Mutations in a minibinder against ribosome-binding factor A

The target is bacterial ribosome-binding factor A.

Target sequence: MGGRLERLESLLTEEISQVLLRDLQDEHRGLATITGVKIARDLSHATVYVSILGDEAHRRHVIEALQRSAGYIKGLLSKRLHLKRIPRLQFVDDPSLRQADRISRLLKDG

Starting binder sequence: MSKERLERNLRAKEEFLEATRKIFEELKRFYRWKKRRRGGRDREEFEELERILRRFERFLRRLEQEIEILREQIRRA

In silico complex, binder last:
């Protein structure tokens, strides 16, 4: 069922979440949560999906800050996990909660 | 790192959980209402809504796990 890639995706999801919660400095990141990690088939990068509570400008700011910290995050992961190679991290805004929130608001008005 | 920073992060994460729970409860109410007899509604619409609900459940569990991680980190600090 789950392969080695799927296990690594789950592990990275957990470990990146811990780095965000403990090791990065900005209180704005408390309103961001990792929703999943997908590793490219060619293993060149890992897409890290992030759900962020806030408006578009705030979400963009958080994603840009995470991306600037990607090398630092990768270094921490490499040390903690004893992995030879961590794919490059690409952080992406996950719209799923915003889409659900839009539906919920329409239901309240209806 | 510092206990104060961990506590601020915990409070922010708890806020996120609360907001997400409210959305999830509204979606569940809508699902139950729609599941009642509505005269031949399309099965594809129900399947999409069910997928959204499952995604929400996974996300809520993720938030709860992150809160527990923060609480453990605060205990160690």
């Amino acid at each position: 069922m789950g392969g080695r890639l799927e296990r690594l995706e789950s592990l990275l999801t957990e470990e990146i979440s811990q780095v965000l919660l403990r090791d990065l400095q900005d209180e704005h990141r408390g309103l961001a949560t990792i929703t999943g990690v997908k590793i490219a088939r060619d293993l060149s990068h890992a897409t890290v999906y992030v759900s962020i509570l806030g408006d578009e400008a705030h979400r963009r700011h958080v994603i840009e800050a995470l991306q600037r910290s990607a090398g630092y995050i990768k270094g921490l992961l490499s040390k903690r996990l004893h992995l030879k190679r961590i794919p490059r991290l690409q952080f992406v805004d996950d719209p799923s909660l915003r889409q659900a929130d839009r539906i919920s608001r329409l239901l309240k008005d209806g | 790192m510092s206990k104060e920073r961990l506590e601020r992060n915990l409070r922010a994460k708890e806020e996120f959980l609360e907001a997400t729970r409210k959305i999830f409860e509204e979606l569940k109410r809508f699902y139950r209402w729609k599941k009642r007899r509505r005269g031949g509604r399309d099965r594809e619409e129900f399947e999409e809504l069910e997928r959204i609900l499952r995604r929400f459940e996974r996300f809520l569990r993720r938030l709860e796990q992150e809160i527990e991680i923060l609480r453990e980190q605060i205990r160690r600090a």

Every structure and binding effect described here is predicted by computation, not measured.

1. The predicted verdict on tyrosine in place of Lys13 with serine in place of Phe16 is reduced binding. In the binder's first helix, Lys13 hydrogen-bonds to target Ala32 and Thr33, while Phe16 lies against target Leu31, Ser51, Ile52, Leu53 and Leu97. The variant cannot be placed reliably, perhaps because serine leaves this largely hydrophobic patch uncovered. The starting design remains the running best.

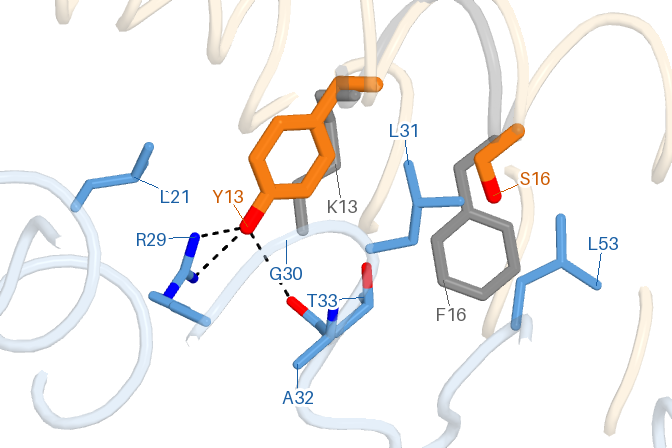
Tyr13 and Ser16 near target Leu31, Ala32, Thr33 and Leu53, with old side chains gray, new ones orange and target residues blue. The close-ups each come from a single predicted structure, whose polar contacts are dashed; some don't hold up in repeat predictions, and the text doesn't count them.

2. The variant with leucine in place of Phe59 is predicted to bind more avidly than the running best, and replaces it. This second-helix position keeps target Thr33, Thr35 and Ser51 but loses Leu97. A smaller side chain may fit more comfortably, though the contacts alone do not explain the gain.

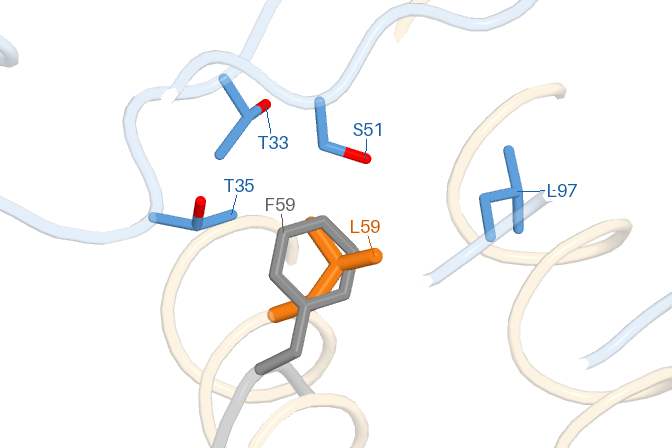
Leucine in place of Phe59, with target Thr33, Thr35, Ser51 and Leu97.

3. Were the binder to take on arginine in place of both Glu26 and Gln65, the predicted result would be improved binding. The original residues only graze the target. Arg26 forms a salt bridge with target Asp101, despite the like charge of nearby Arg105, and Arg65 forms another with target Glu14. Both are kept.

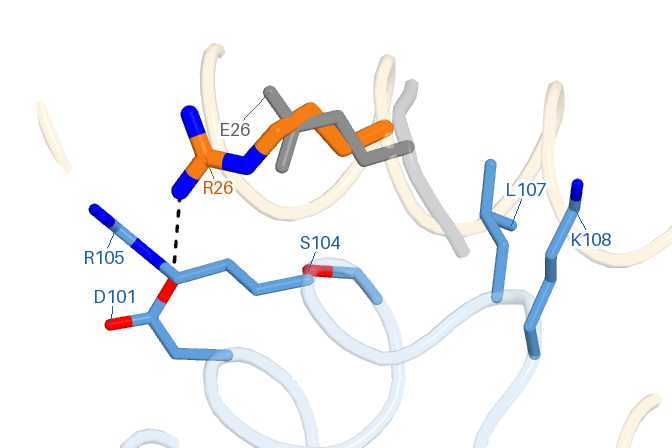
Arginine in place of Glu26, with target Asp101, Ser104 and Arg105.

4. With asparagine in place of Arg65, the modelled grip neither tightens nor loosens. The salt bridge to target Glu14 disappears without replacement, so it seems dispensable, and Arg26 may account for more of the preceding gain. Arg65 stays.

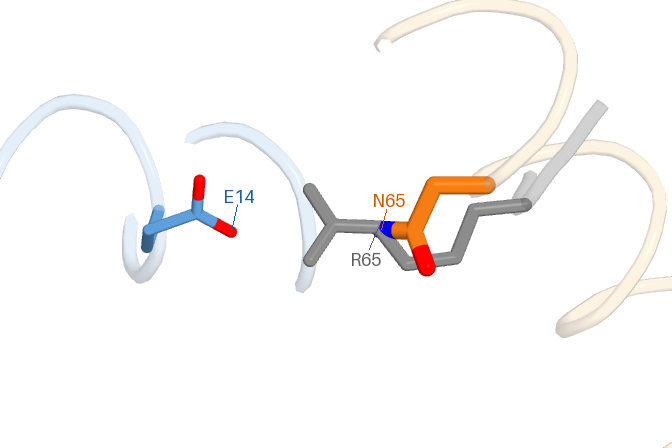
Asparagine in place of Arg65, with target Glu14.

5. The computed outcome of methionine in place of Gln73 and glutamate in place of Arg76 is a gain in binding. Neither original engages the target much. Met73 rests on target Leu21 and Arg22, and Glu76 pairs with that arginine's charge. Nonpolar cover and an opposite charge plausibly suit this site, and both are carried forward.

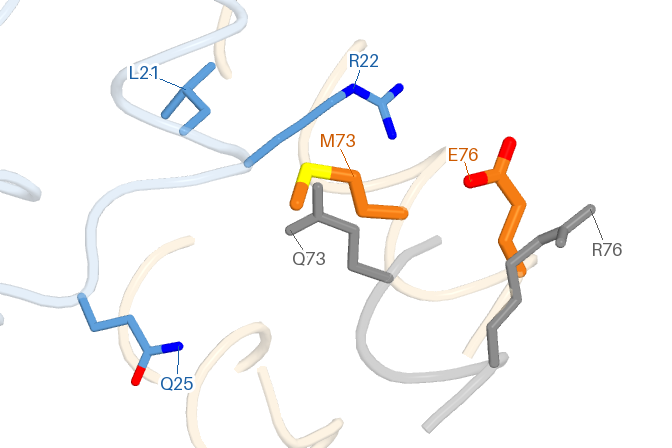
Met73 and Glu76, with target Leu21, Arg22 and Gln25.

6. If the binder takes on alanine in place of Arg26 and arginine in place of Glu66, its engagement is expected to be severely impaired. Alanine cannot reproduce the bonds to target Asp101 and Ser104, and a bulky cation may disrupt the hydrogen bonds Glu66 makes with target Ser17 and Thr33. No dependable bound arrangement emerges, and the pair is discarded.

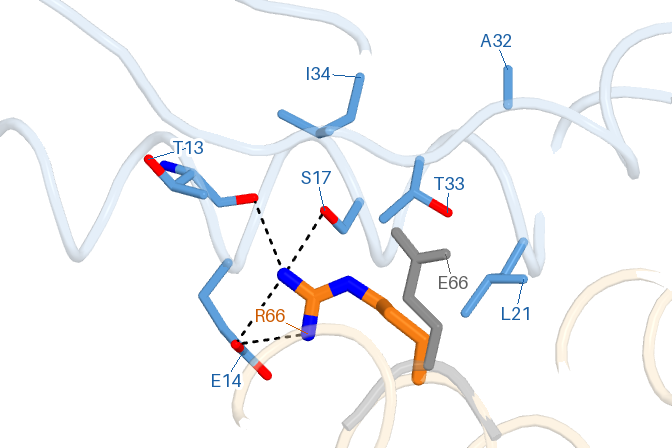
Arginine in place of Glu66, with target Ser17, Leu21 and Thr33.

7. For phenylalanine in place of Met1, arginine in place of Lys13 and tryptophan in place of Phe30, the predicted verdict is reduced binding. Phe1 reaches target Arg22, Asp23 and Gln25, but Arg13 loses target Gly30 and Trp30 loses target Leu106. Binder Phe16 also slips from target Ser51 and Ile52, suggesting that the larger residues disturb the fit. None is retained.

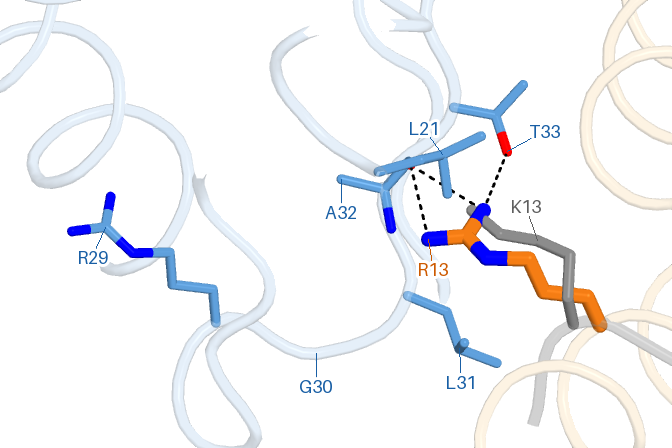
Arginine in place of Lys13, with target Gly30, Leu31, Ala32 and Thr33.

8. The variant with threonine in place of Phe16, tyrosine in place of Arg62 and histidine in place of Arg65 is predicted to bind far less avidly, and is rejected. Thr16 scarcely reaches the hydrophobic patch. Tyr62 forfeits a salt bridge to target Glu14 and hydrogen bonds to target Ser17 and the Ile34 backbone. His65 still hydrogen-bonds to Glu14, and position 65 has already tolerated change, so the other mutations are likelier causes.

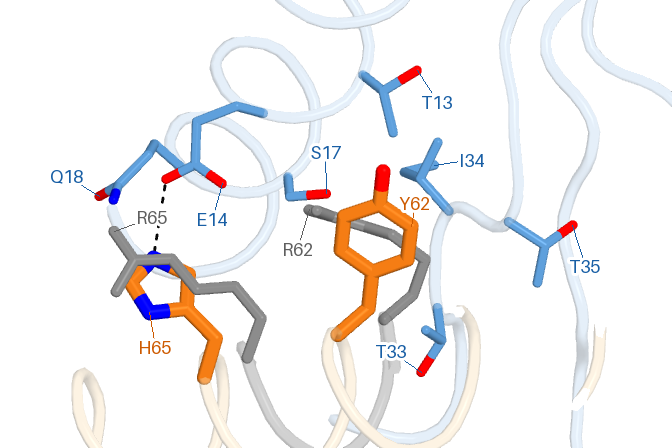
Tyr62 and His65, with target Glu14, Ser17 and Ile34.

9. Were the binder to adopt lysine in place of Arg26, valine in place of Ile52 and serine in place of Leu63, a loss of binding would be expected. Lys26 keeps the charge but not the bonds to target Asp101 and Ser104. Val52 shifts from target Ala100 to Gln99, and Ser63 only brushes target Thr33. Shorter side chains may simply reach less well, and the running best stands.

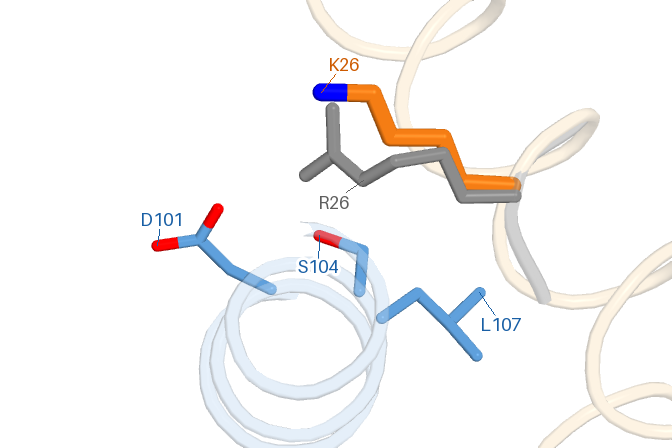
Lysine in place of Arg26, with target Asp101, Ser104 and Leu107.

10. With tryptophan in place of both Phe16 and Phe30, and leucine in place of Arg26, the predicted grip is about the same. Trp16 adds target Thr33 to the patch it covers, whereas Leu26 gives up the arginine's polar bonds and Trp30 loses target Ile103 and Leu106. Gains and losses may cancel, and the variant is set aside.

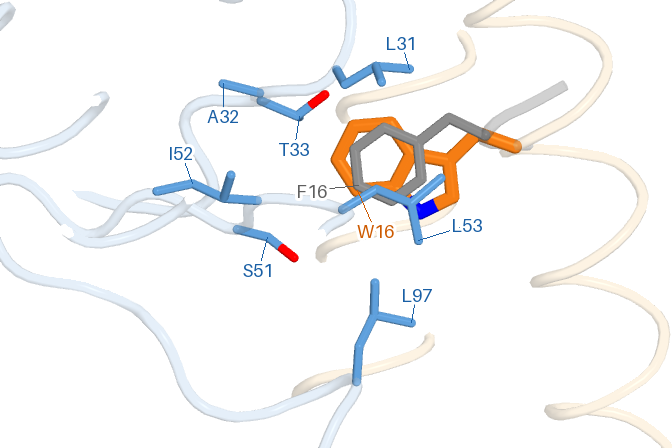
Tryptophan in place of Phe16, with target Leu31, Thr33, Leu53 and Leu97.

11. The predicted outcome of tryptophan in place of Phe16, valine in place of Leu59 and aspartate in place of Glu66 is a gain in binding. Trp16 again extends to target Thr33, while Val59 withdraws from Thr33 and Ser51 but keeps Thr35 and Leu97. Asp66 loses target Ser17 yet still hydrogen-bonds to Thr33. The smaller valine may make room for the larger ring, and all three enter the running best.

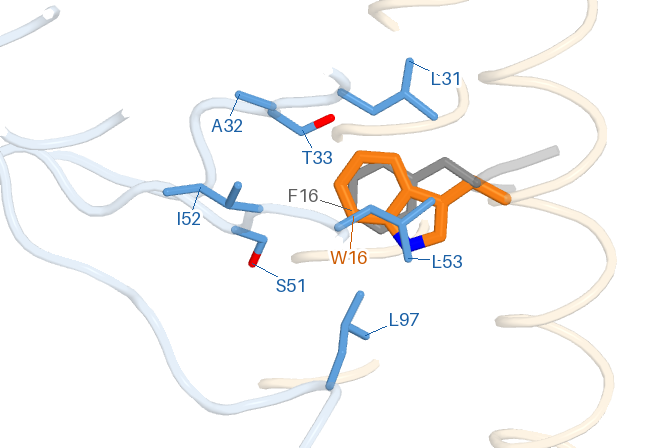
Tryptophan in place of Phe16, with target Ala32, Thr33, Ser51 and Ile52.

12. If the binder takes on phenylalanine in place of Asn9 and isoleucine in place of Leu27, its engagement is expected to be preserved. Phe9 adds contact with target Leu31 to no evident benefit, and Ile27 meets target Ala100, Ile103 and Ser104 as leucine does. Neither is kept.

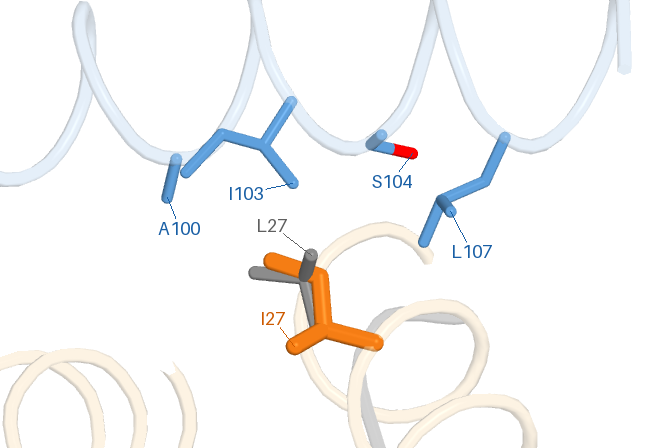
Isoleucine in place of Leu27, with target Ala100, Ile103 and Ser104.

13. On lysine in place of Ile23, histidine in place of Leu27 and glutamate in place of Phe30, the computed verdict is improved binding. Position 23 lets go of target Ala100 and Asp101, but His27 hydrogen-bonds to the Ala100 backbone. Glu30 hydrogen-bonds to target Ser104 while retaining Leu107. This side of the target's last helix appears to accept polar partners, and the set is adopted.

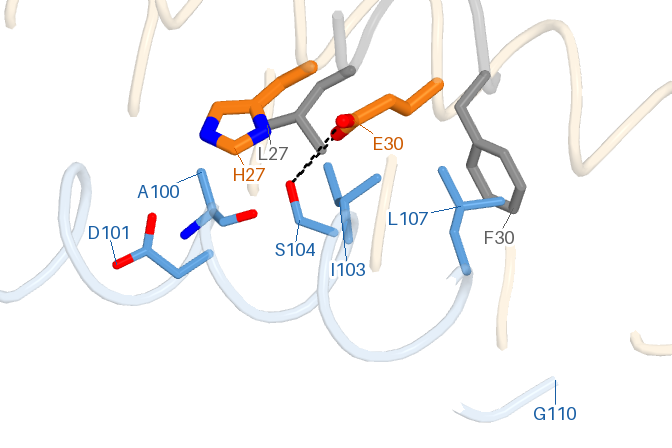
His27 and Glu30, with target Ala100, Ser104 and Leu107.

14. The variant with aspartate in place of His27 and leucine in place of Lys34 is predicted to bind about as well as the running best, which stands. Asp27 loses the hydrogen bond to target Ala100, while Leu34 spreads from target Leu107 onto Ile103 and Leu106. The added hydrophobic contact may offset the loss.

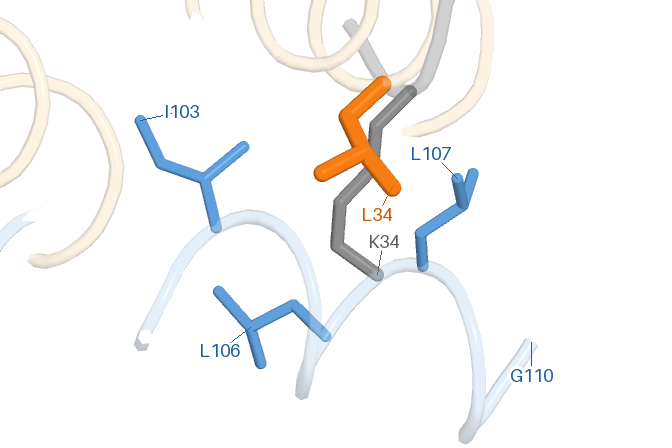
Leucine in place of Lys34, with target Ile103, Leu106 and Leu107.

15. Were the binder to carry asparagine in place of Asp66 and aspartate in place of Leu70, the expected result would be weaker binding. Asn66 keeps the hydrogen bond to target Thr33 and adds one to the Ala32 backbone. Asp70, however, largely abandons target Leu21, probably a poor neighbor for a charge, and binder Trp16 loses Ala32 and Thr33. Both mutations are dropped.

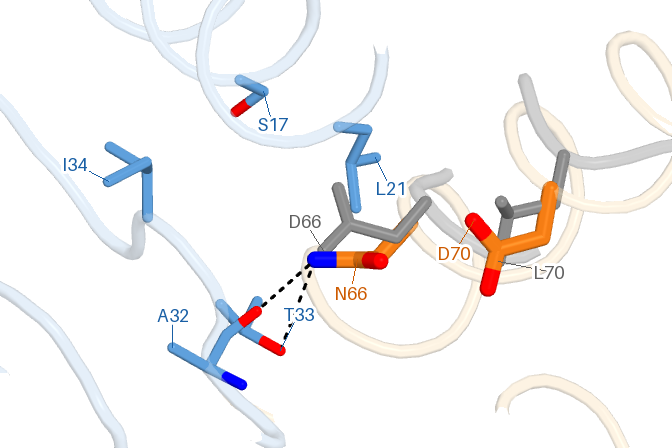
Asn66 and Asp70, with target Leu21, Ala32 and Thr33.

16. With isoleucine in place of Thr20, glutamate in place of Val59 and asparagine in place of Asp66, the modelled grip loosens sharply. Ile20 keeps target Leu97, but Asn66 this time loses the hydrogen bond to target Thr33. Glu59 gains one to target Ser51, yet brings a charge against Leu97, where shedding water may be costly. The running best is unchanged.

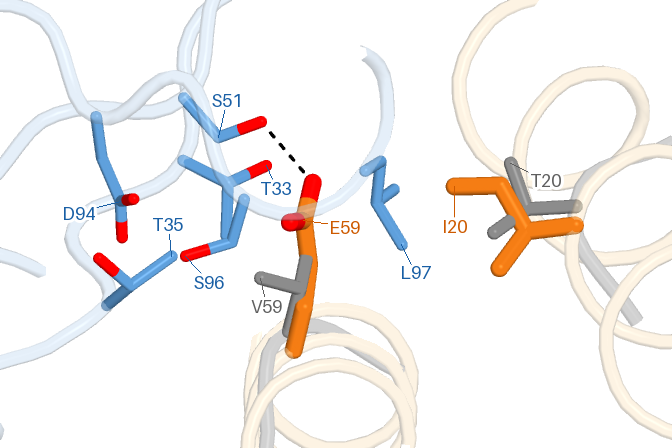
Glu59 and Ile20, with target Thr35, Ser51 and Leu97.

17. The predicted outcome of lysine in place of Arg5, leucine in place of Lys34 and methionine in place of Phe56 is no real change in binding. Position 5 stays marginal, Leu34 adds target Leu106, and Met56 keeps target Leu97 but loses Ala100. These small exchanges may balance, and none is carried forward.

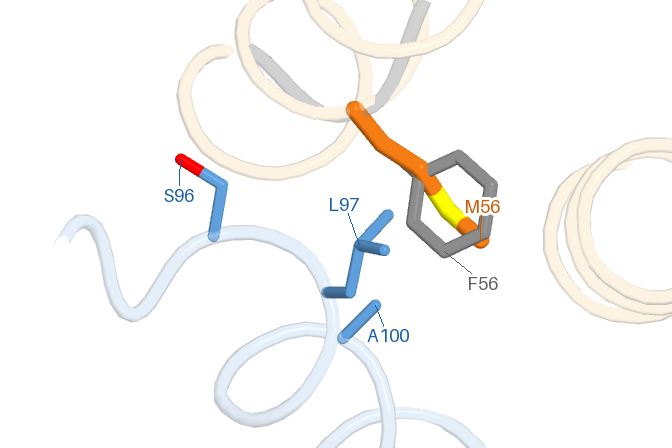
Methionine in place of Phe56, with target Ser96, Leu97 and Ala100.

The best design overall is variant 13, predicted to bind far better than the starting design and modelled with a confident interface.

Final binder sequence: MSKERLERNLRAKEEWLEATRKKFERHKREYRWKKRRRGGRDREEFEELERILRRFERVLRRLERDIEILREMIREA

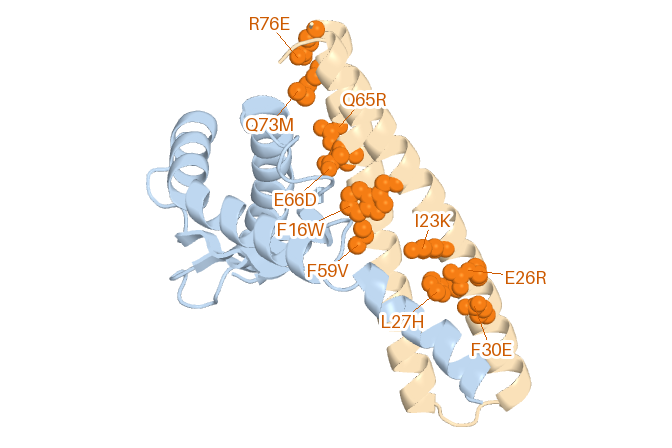
The final complex, with the target pale blue, the binder pale orange and side chains that differ from the start as orange spheres.

Although most mutations were tested only in combination, the predictions favor a large aromatic residue at binder position 16, covering the target patch around Leu31, Leu53 and Leu97, with a compact hydrophobic residue at 59. Binder Leu70 and Met73 supply nonpolar cover for target Leu21, and Glu76 complements target Arg22. Between these regions, the favored choices are lysine at 13 for the target's Ala32 backbone, arginine at 62 for its Glu14, Ser17 and Ile34, and an acidic residue at 66 for its Thr33.

Along the target's last helix, the predictions favor hydrogen bonding from binder Arg26, His27 and Glu30, beside hydrophobic contact from positions 49, 52, 53 and 56. The salt bridge from binder Arg65 appears optional. The choices to avoid, each seen only alongside other mutations, are small polar residues at 16 or 63, acids at 59 or 70, and the loss of either the arginine at 62 or the acid at 66.